The target was a HEAT repeat domain-containing protein from Paenibacillaceae.

Target sequence: MEDWHNIIHDPNKDIYQKFDEQVDTFWRWSKTVKQEFEWETLYPNWELLNTIFNSLIDTTSYVDWDQRTINNLLFIIGRDNESELLIQKVAEYPKSILFLGKEGLSCSDADTKWQLAHYLTHAKSLQPETEEIILKYFEDQNEYVRRRALLALGILKSKYAEQCALESWRTGMKYQKLAALEVLNQMSSPHYLSLV

Starting nanobody, numbered sequentially along the chain: QVQLQESGGGLVQPGSSLRLSCAASGFYFKRYAMHWVRQAPGKGPEWVSSIMGRLRLTNYATSVKGRFSISRDNPSKTLYLQMNSLRPEDSAVYYCARTDRPDDSDSDLEIAYRGQGTQVTVSS

Computed backbone of the complex, before any changes:
């Protein structure tokens, strides 16, 4: 079996190759397990994957990521839906999380999208572009993605937060209404009292 | 199989506090909204409180707001209800309950599963 030290320090592979191989190893493993409960937590090499992922984020720029790297980042972030450690690492870099937030708009994985909608709040310094992207997640087909986008607007104290909360309330969906009340409360909106 | 096991009930005097626990297993705990529901003798079930799975969004029945506090510990798969300033009208069997579908899906807060309950009796 390969030693983690030897994988991390292999002089014949750059960080992109190491990352690609770790994501592929996870993907192959995922085909061998029953995908129920917190099934991703059973992956034995999360610590190695985290180490290589963090090194990629720390040592490369989003402007140099090719499409394969972007696809792998989006995929593995969605698989890290239990801990959210991978996306938290990206969020240390406002421009990087904003870039992935834009790329994730076309992603099919709701677990990737709701994380992006939430962690875009770490790119507050890049307003107004940040809230423009969150507003696009607010229009997603998936209710949970819309819910997390609405909550993110509230965290940012966005000028759109009150309007979006009222739209969510009017849907009549219970989770949308609960999120709307939370956001209206955070914004100290006079509408909060009229709806409770 | 979904399993919910309540504990922490008892006989207490008015004004006392109790902390209820619910041990959960057999499902992805973190993805489900959880609820406390109570039922007094001869009455229908009464919703008490709810908490979302990944978020700290809570809601309370008017009758308990300010006195009760719902919380959860996702790593240990445990739901809690801290009950303060207990009154005789809080006497009931308290049930831990789970929604039908995960709260990160297109679903409502419909209760589908509950445990066997724990008795809380508040009397002087």
């Amino acid at each position: 079996m390969e030693d983690w030290h030897n994988i991390i320090h292999d002089p014949n592979k750059d960080i992109y190759q190491k990352f690609d191989e770790q994501v592929d190893t996870f993907w192959r493993w995922s085909k061998t397990v029953k995908q129920e409960f917190e099934w991703e937590t059973l992956y034995p090499n999360w610590e190695l994957l985290n180490t290589i992922f963090n090194s990629l984020i720390d040592t490369t720029s989003y402007v140099d990521w090719d499409q394969r790297t972007i696809n792998n980042l989006l995929f593995i972030i969605g698989r890290d839906n239990e801990s959210e450690l991978l996306i938290q690492k990206v969020a240390e870099y406002p421009k990087s999380i904003l870039f992935l937030g834009k790329e994730g708009l076309s992603c099919s994985d709701a677990d990737t999208k709701w994380q992006l909608a939430h962690y875009l709040t770490h790119a507050k310094s890049l307003q107004p572009e940040t809230e423009e992207i969150i507003l696009k997640y607010f229009e997603d087909q998936n209710e949970y993605v819309r819910r997390r986008a609405l909550l993110a607007l509230g965290i940012l104290k966005s000028k759109y937060a009150e309007q979006c909360a009222l739209e969510s309330w009017r849907t009549g969906m219970k989770y949308q209404k609960l999120a709307a009340l939370e956001v209206l409360n955070q914004m100290s909106s006079p509408h909060y009292l009229s709806l409770v | 199989q979904v399993q919910l096991q309540e504990s922490g009930g008892g006989l207490v005097q008015p004004g006392s506090s109790l902390r209820l626990s619910c041990a959960a297993s057999g499902f992805y705990f973190k993805r489900y909204a959880m609820h406390w529901v109570r039922q007094a003798p001869g009455k229908g079930p009464e919703w008490v409180s709810s908490i979302m799975g990944r978020l700290r969004l809570t809601n309370y029945a008017t009758s308990v707001k300010g006195r009760f506090s719902i919380s959860r510990d996702n790593p240990s798969k445990t739901l809690y209800l801290q009950m303060n300033s207990l009154r005789p009208e809080d006497s009931a069997v308290y049930y831990c309950a789970r929604t039908d579908r995960p709260d990160d899906s297109d679903s409502d807060l419909e209760i589908a599963y509950r445990g066997q309950g724990t008795q809380v009796t508040v009397s002087s």

Every structure and binding effect here was predicted by computation, and nothing was measured.

## Mutant 1: D103->K

We began in the nanobody's CDR3 with D103->K. The aspartate rested against target Y175 and made a backbone hydrogen bond to target R147. The replacement was predicted to be deleterious, so the starting design remained the template, our best design so far. The mutant had no reliable pose, but a positive lysine would plausibly be repelled by R147.

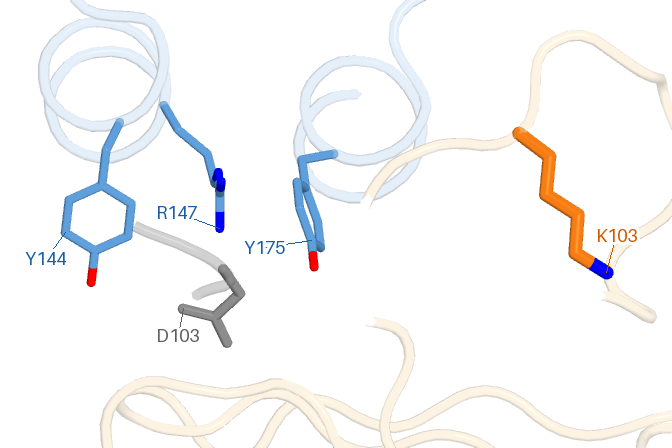
D103->K is overlaid on the template's pose, with the old side chain gray, the new one orange, and target Y144, R147 and Y175 blue. Dashes in these pictures mark polar contacts in a single prediction; the text follows the consensus of the predictions, so the two can differ.

## Mutant 2: L57->K

In CDR2, L57->K replaced a leucine lying against target L151 and E182. Predicted affinity was lower, and the binding geometry was uncertain. You might have expected lysine to pair with E182, but losing the nonpolar contact with L151 probably mattered more.

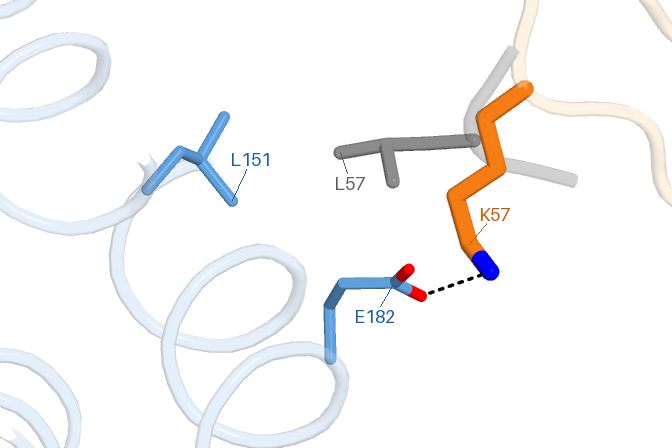
L57->K is shown with target L151 and E182.

## Mutant 3: K30->N

Over in CDR1, K30->N changed a lysine that hydrogen-bonded to the backbone of target E82. This was predicted to destabilize the complex. No dependable structure emerged, though asparagine may simply have been too short to reach that backbone.

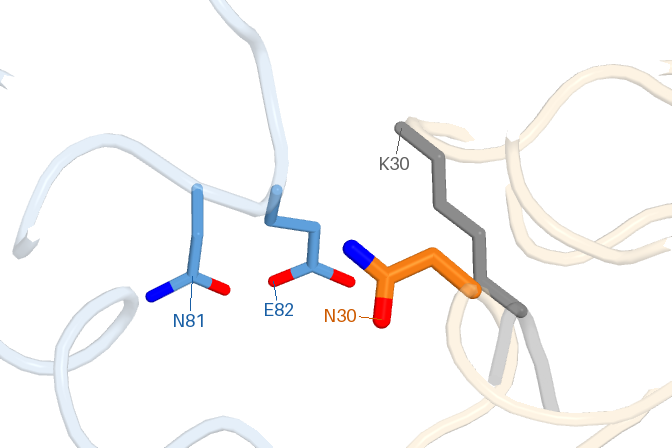
K30->N is shown with target N81 and E82.

## Mutant 4: R31->G

Next door, R31->G removed an arginine that formed a salt bridge with target D111. The predicted effect was deleterious. The mutant could not be placed with confidence, but glycine offered no charge and may also have loosened the loop.

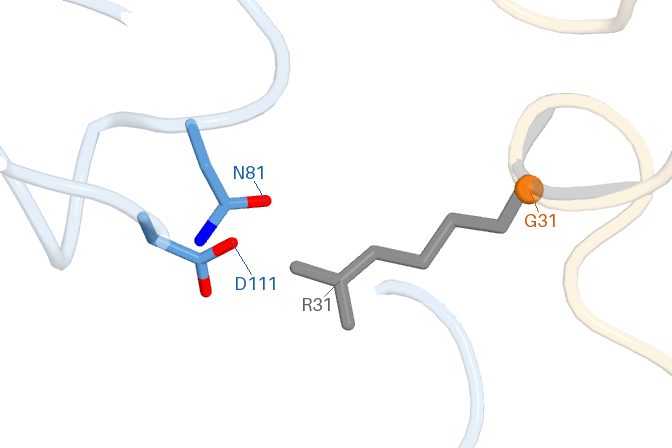
R31->G is overlaid on the template's pose near target N81 and D111.

## Mutant 5: D104->V

With D104->V, we returned to CDR3, where this aspartate touched target Y144 and sat near the like charge of target D111. The mutant had lower predicted affinity and no clear pose. Removing a repulsion sounded helpful, so the contacts did not explain this result.

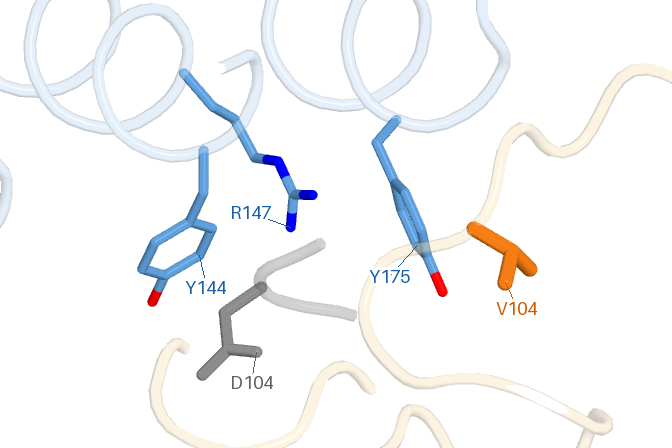
D104->V is overlaid on the template's pose near target Y144, R147 and Y175.

## Mutant 6: M52->A

M52->A shortened a CDR2 methionine nestled against target Y175 and L178. The replacement was predicted to destabilize the complex. Its contacts were unresolved, but alanine was probably too small to cover that hydrophobic patch.

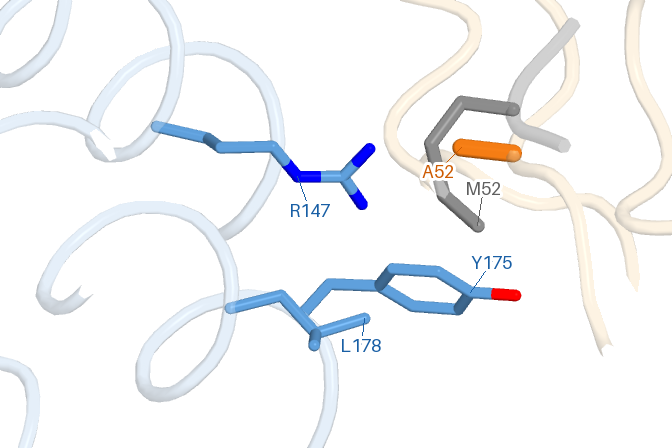
M52->A is shown with target R147, Y175 and L178.

## Mutant 7: M52->L

M52->L exchanged the same methionine, the one against target Y175 and L178, for leucine. This was predicted to be beneficial, and the mutant became the template. Leucine kept both contacts. Taken with the alanine result, that suggested the patch needed nonpolar bulk, which the less flexible leucine perhaps supplied at a smaller cost in lost motion.

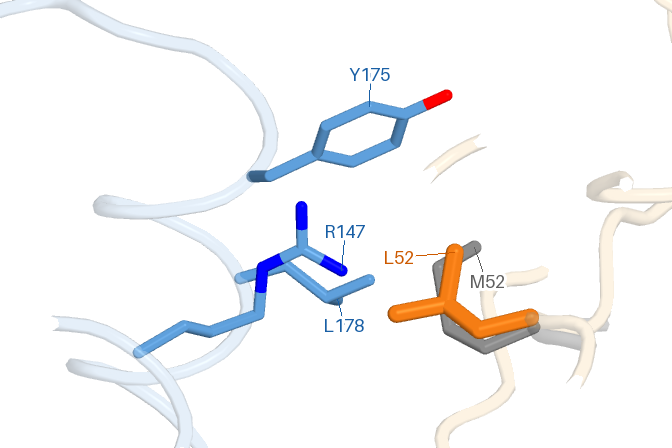
M52->L is shown with target R147, Y175 and L178.

## Mutant 8: D103->Y

D103->Y came next. In the template carrying L52, the aspartate made a salt bridge to target R147, alongside its backbone hydrogen bond to that residue and its contact with target Y175. Predicted affinity was far lower, and no trustworthy pose was found. Tyrosine could not supply the negative charge, and its ring may have crowded the site.

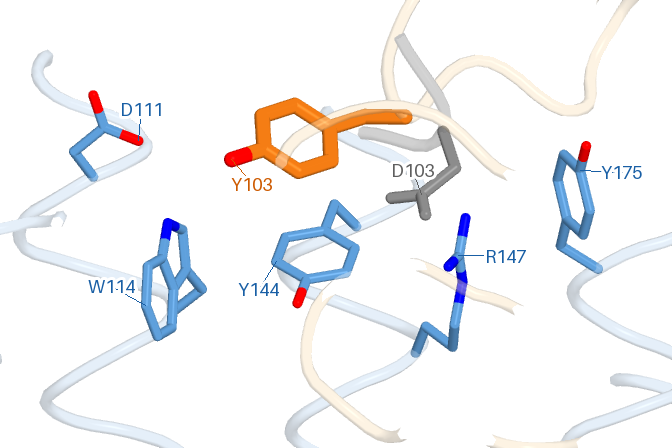
D103->Y is shown with target D111, W114, Y144, R147 and Y175.

## Mutant 9: D103->S

What about a small polar residue? D103->S replaced that same partner of target R147 and Y175, and it was predicted to be strongly deleterious. The pose was again uncertain. Serine was unlikely to crowd anything, which pointed toward the missing charge.

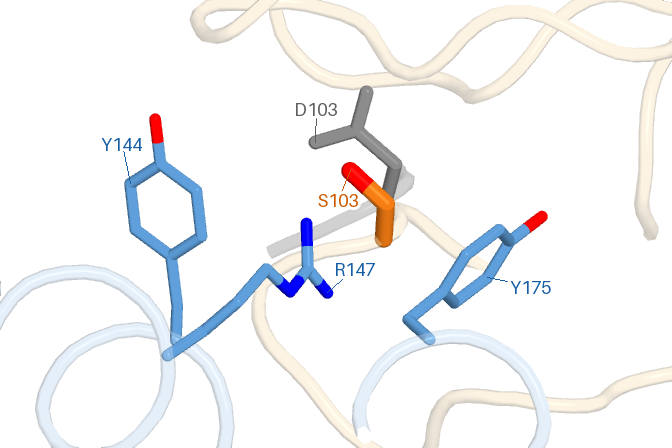
D103->S is shown with target Y144, R147 and Y175.

## Mutant 10: S105->V

S105->V altered a CDR3 serine that only grazed target E143 and Y175. The replacement was predicted to be neutral and was not kept. Valine found no lasting contact, and binder R54 lost a hydrogen bond to the backbone of target N81. Apparently neither this side chain nor that bond contributed much.

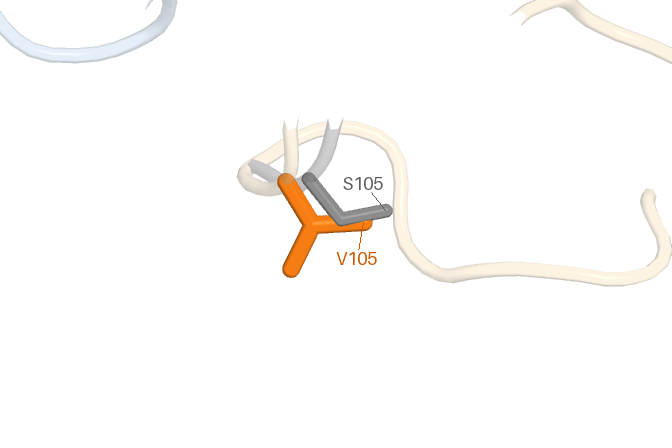
S105->V is shown with no target residue close enough to draw.

## Mutant 11: D103->I

D103->I put a branched hydrocarbon where aspartate had paired with target R147 and touched target Y175. It was predicted to destabilize the complex severely. With no credible pose, we could only infer that nonpolar contact with Y175 was no substitute for the charge pair.

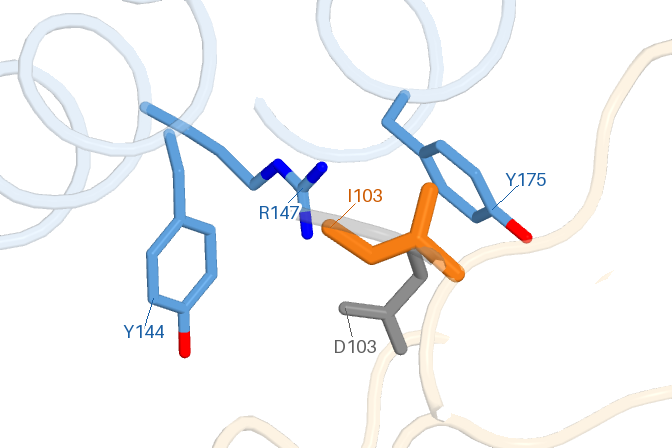
D103->I is shown with target Y144, R147 and Y175.

## Mutant 12: Y28->M

Back in CDR1, Y28->M replaced a tyrosine that leaned on target F37 and E38 and hydrogen-bonded to target N81 and E82. Predicted affinity was essentially unchanged, and the template kept its tyrosine. Methionine preserved the contacts with F37 and E38 without the hydrogen bonds, so packing seemed to be this position's main job.

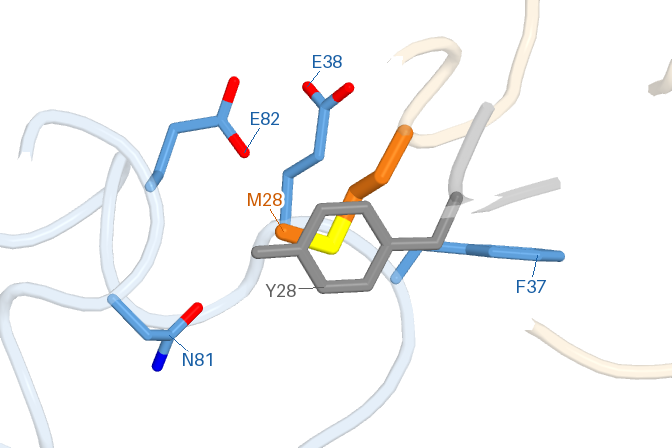
Y28->M is shown with target F37, E38, N81 and E82.

## Mutant 13: L57->W

L57->W enlarged the CDR2 leucine that, in this template, lay against target L178 and E182. The predicted effect was strongly deleterious, and the complex had no well-defined arrangement. Tryptophan was probably too bulky. Together with the lysine result, this suggested a preference for a medium-sized nonpolar residue.

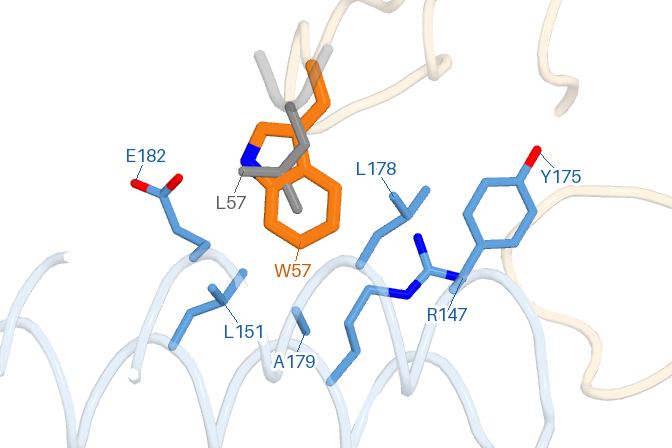
L57->W is shown with nearby target residues, including L151, L178, A179 and E182.

## Mutant 14: L109->D

L109->D introduced a charge where a CDR3 leucine had rested on target K174 and Y175. It was predicted to stabilize the complex greatly, and this mutant became the template.

The aspartate formed a salt bridge and a backbone hydrogen bond with K174, and it hydrogen-bonded to Y175 while still lying against it. Binder D108 gained contact with target M173 and a hydrogen bond to the K174 backbone, while binder D104 no longer sat close to target D111. The likely reason for the gain was that a carboxylate suited the lysine's charge and the tyrosine's polar side, helping the surrounding loop settle.

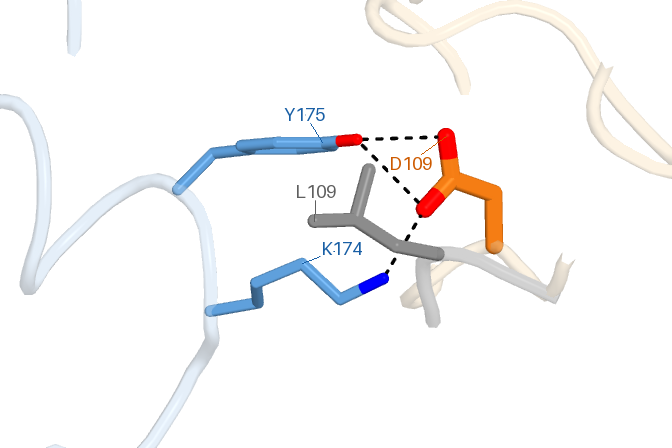
L109->D is shown with target K174 and Y175.

## Mutant 15: L55->T

L55->T placed a smaller, more polar residue in CDR2, where leucine had touched target R147, R148 and L151. Predicted affinity was higher, and the replacement was kept.

Threonine still touched R148 and L151. Binder L57 gained contact with target A179, and binder D103 regained its salt bridge with R147, absent in the preceding template. In exchange, binder K30 lost a salt bridge with target E82, binder R54 a hydrogen bond to target N81, and binder D108 its contact with target M173. Perhaps the smaller residue gave R147 room to pair with D103, though so mixed a trade left the cause uncertain.

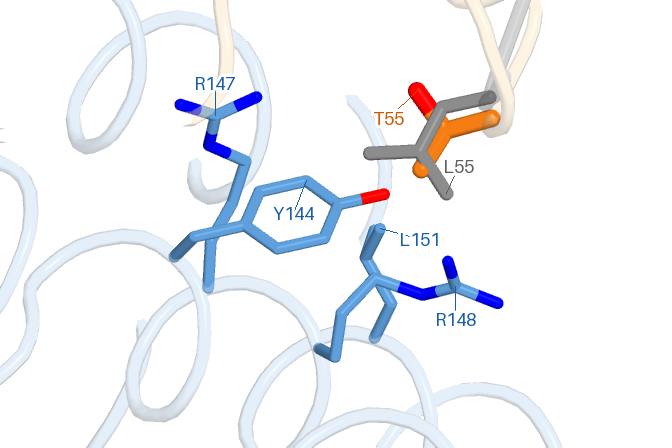
L55->T is shown with target Y144, R147, R148 and L151.

## What the predictions favored

The best design combined M52->L, L109->D and L55->T. Its predicted affinity was far higher than that of the start, and its interface was modelled with confidence.

Final sequence: QVQLQESGGGLVQPGSSLRLSCAASGFYFKRYAMHWVRQAPGKGPEWVSSILGRTRLTNYATSVKGRFSISRDNPSKTLYLQMNSLRPEDSAVYYCARTDRPDDSDSDDEIAYRGQGTQVTVSS

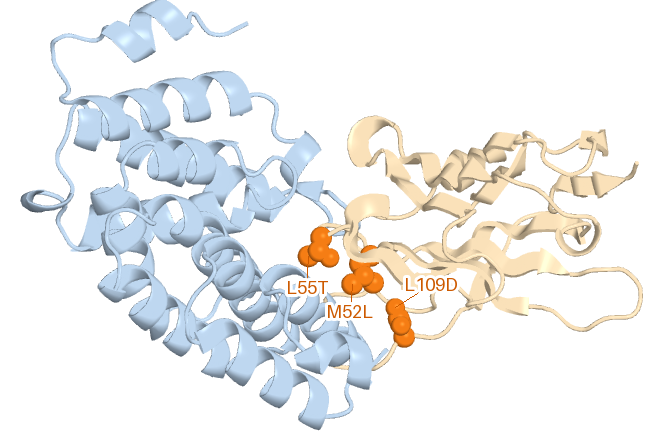
The final complex is shown with the target pale blue, the binder pale orange, and the side chains that differ from the start as orange spheres.

So what did this target want from a binder? In CDR3, the predictions favored aspartates at 103 and 109, paired with target R147 and K174 respectively, and both touching target Y175. In CDR2, they favored moderately sized side chains against the target's helices: leucine at 52 on Y175 and L178, threonine at 55 on R148 and L151, and leucine at 57 on L151, L178, A179 and E182.

In CDR1, either tyrosine or methionine at 28 could cover target F37 and E38. The predictions also favored keeping binder K30 and R31, along with D104 in CDR3, although the R31 salt bridge did not appear in the final interface.

The changes to avoid, by these predictions, were removing the negative charge at binder position 103, trimming 52 to alanine, and putting a positive charge or a large ring at 57.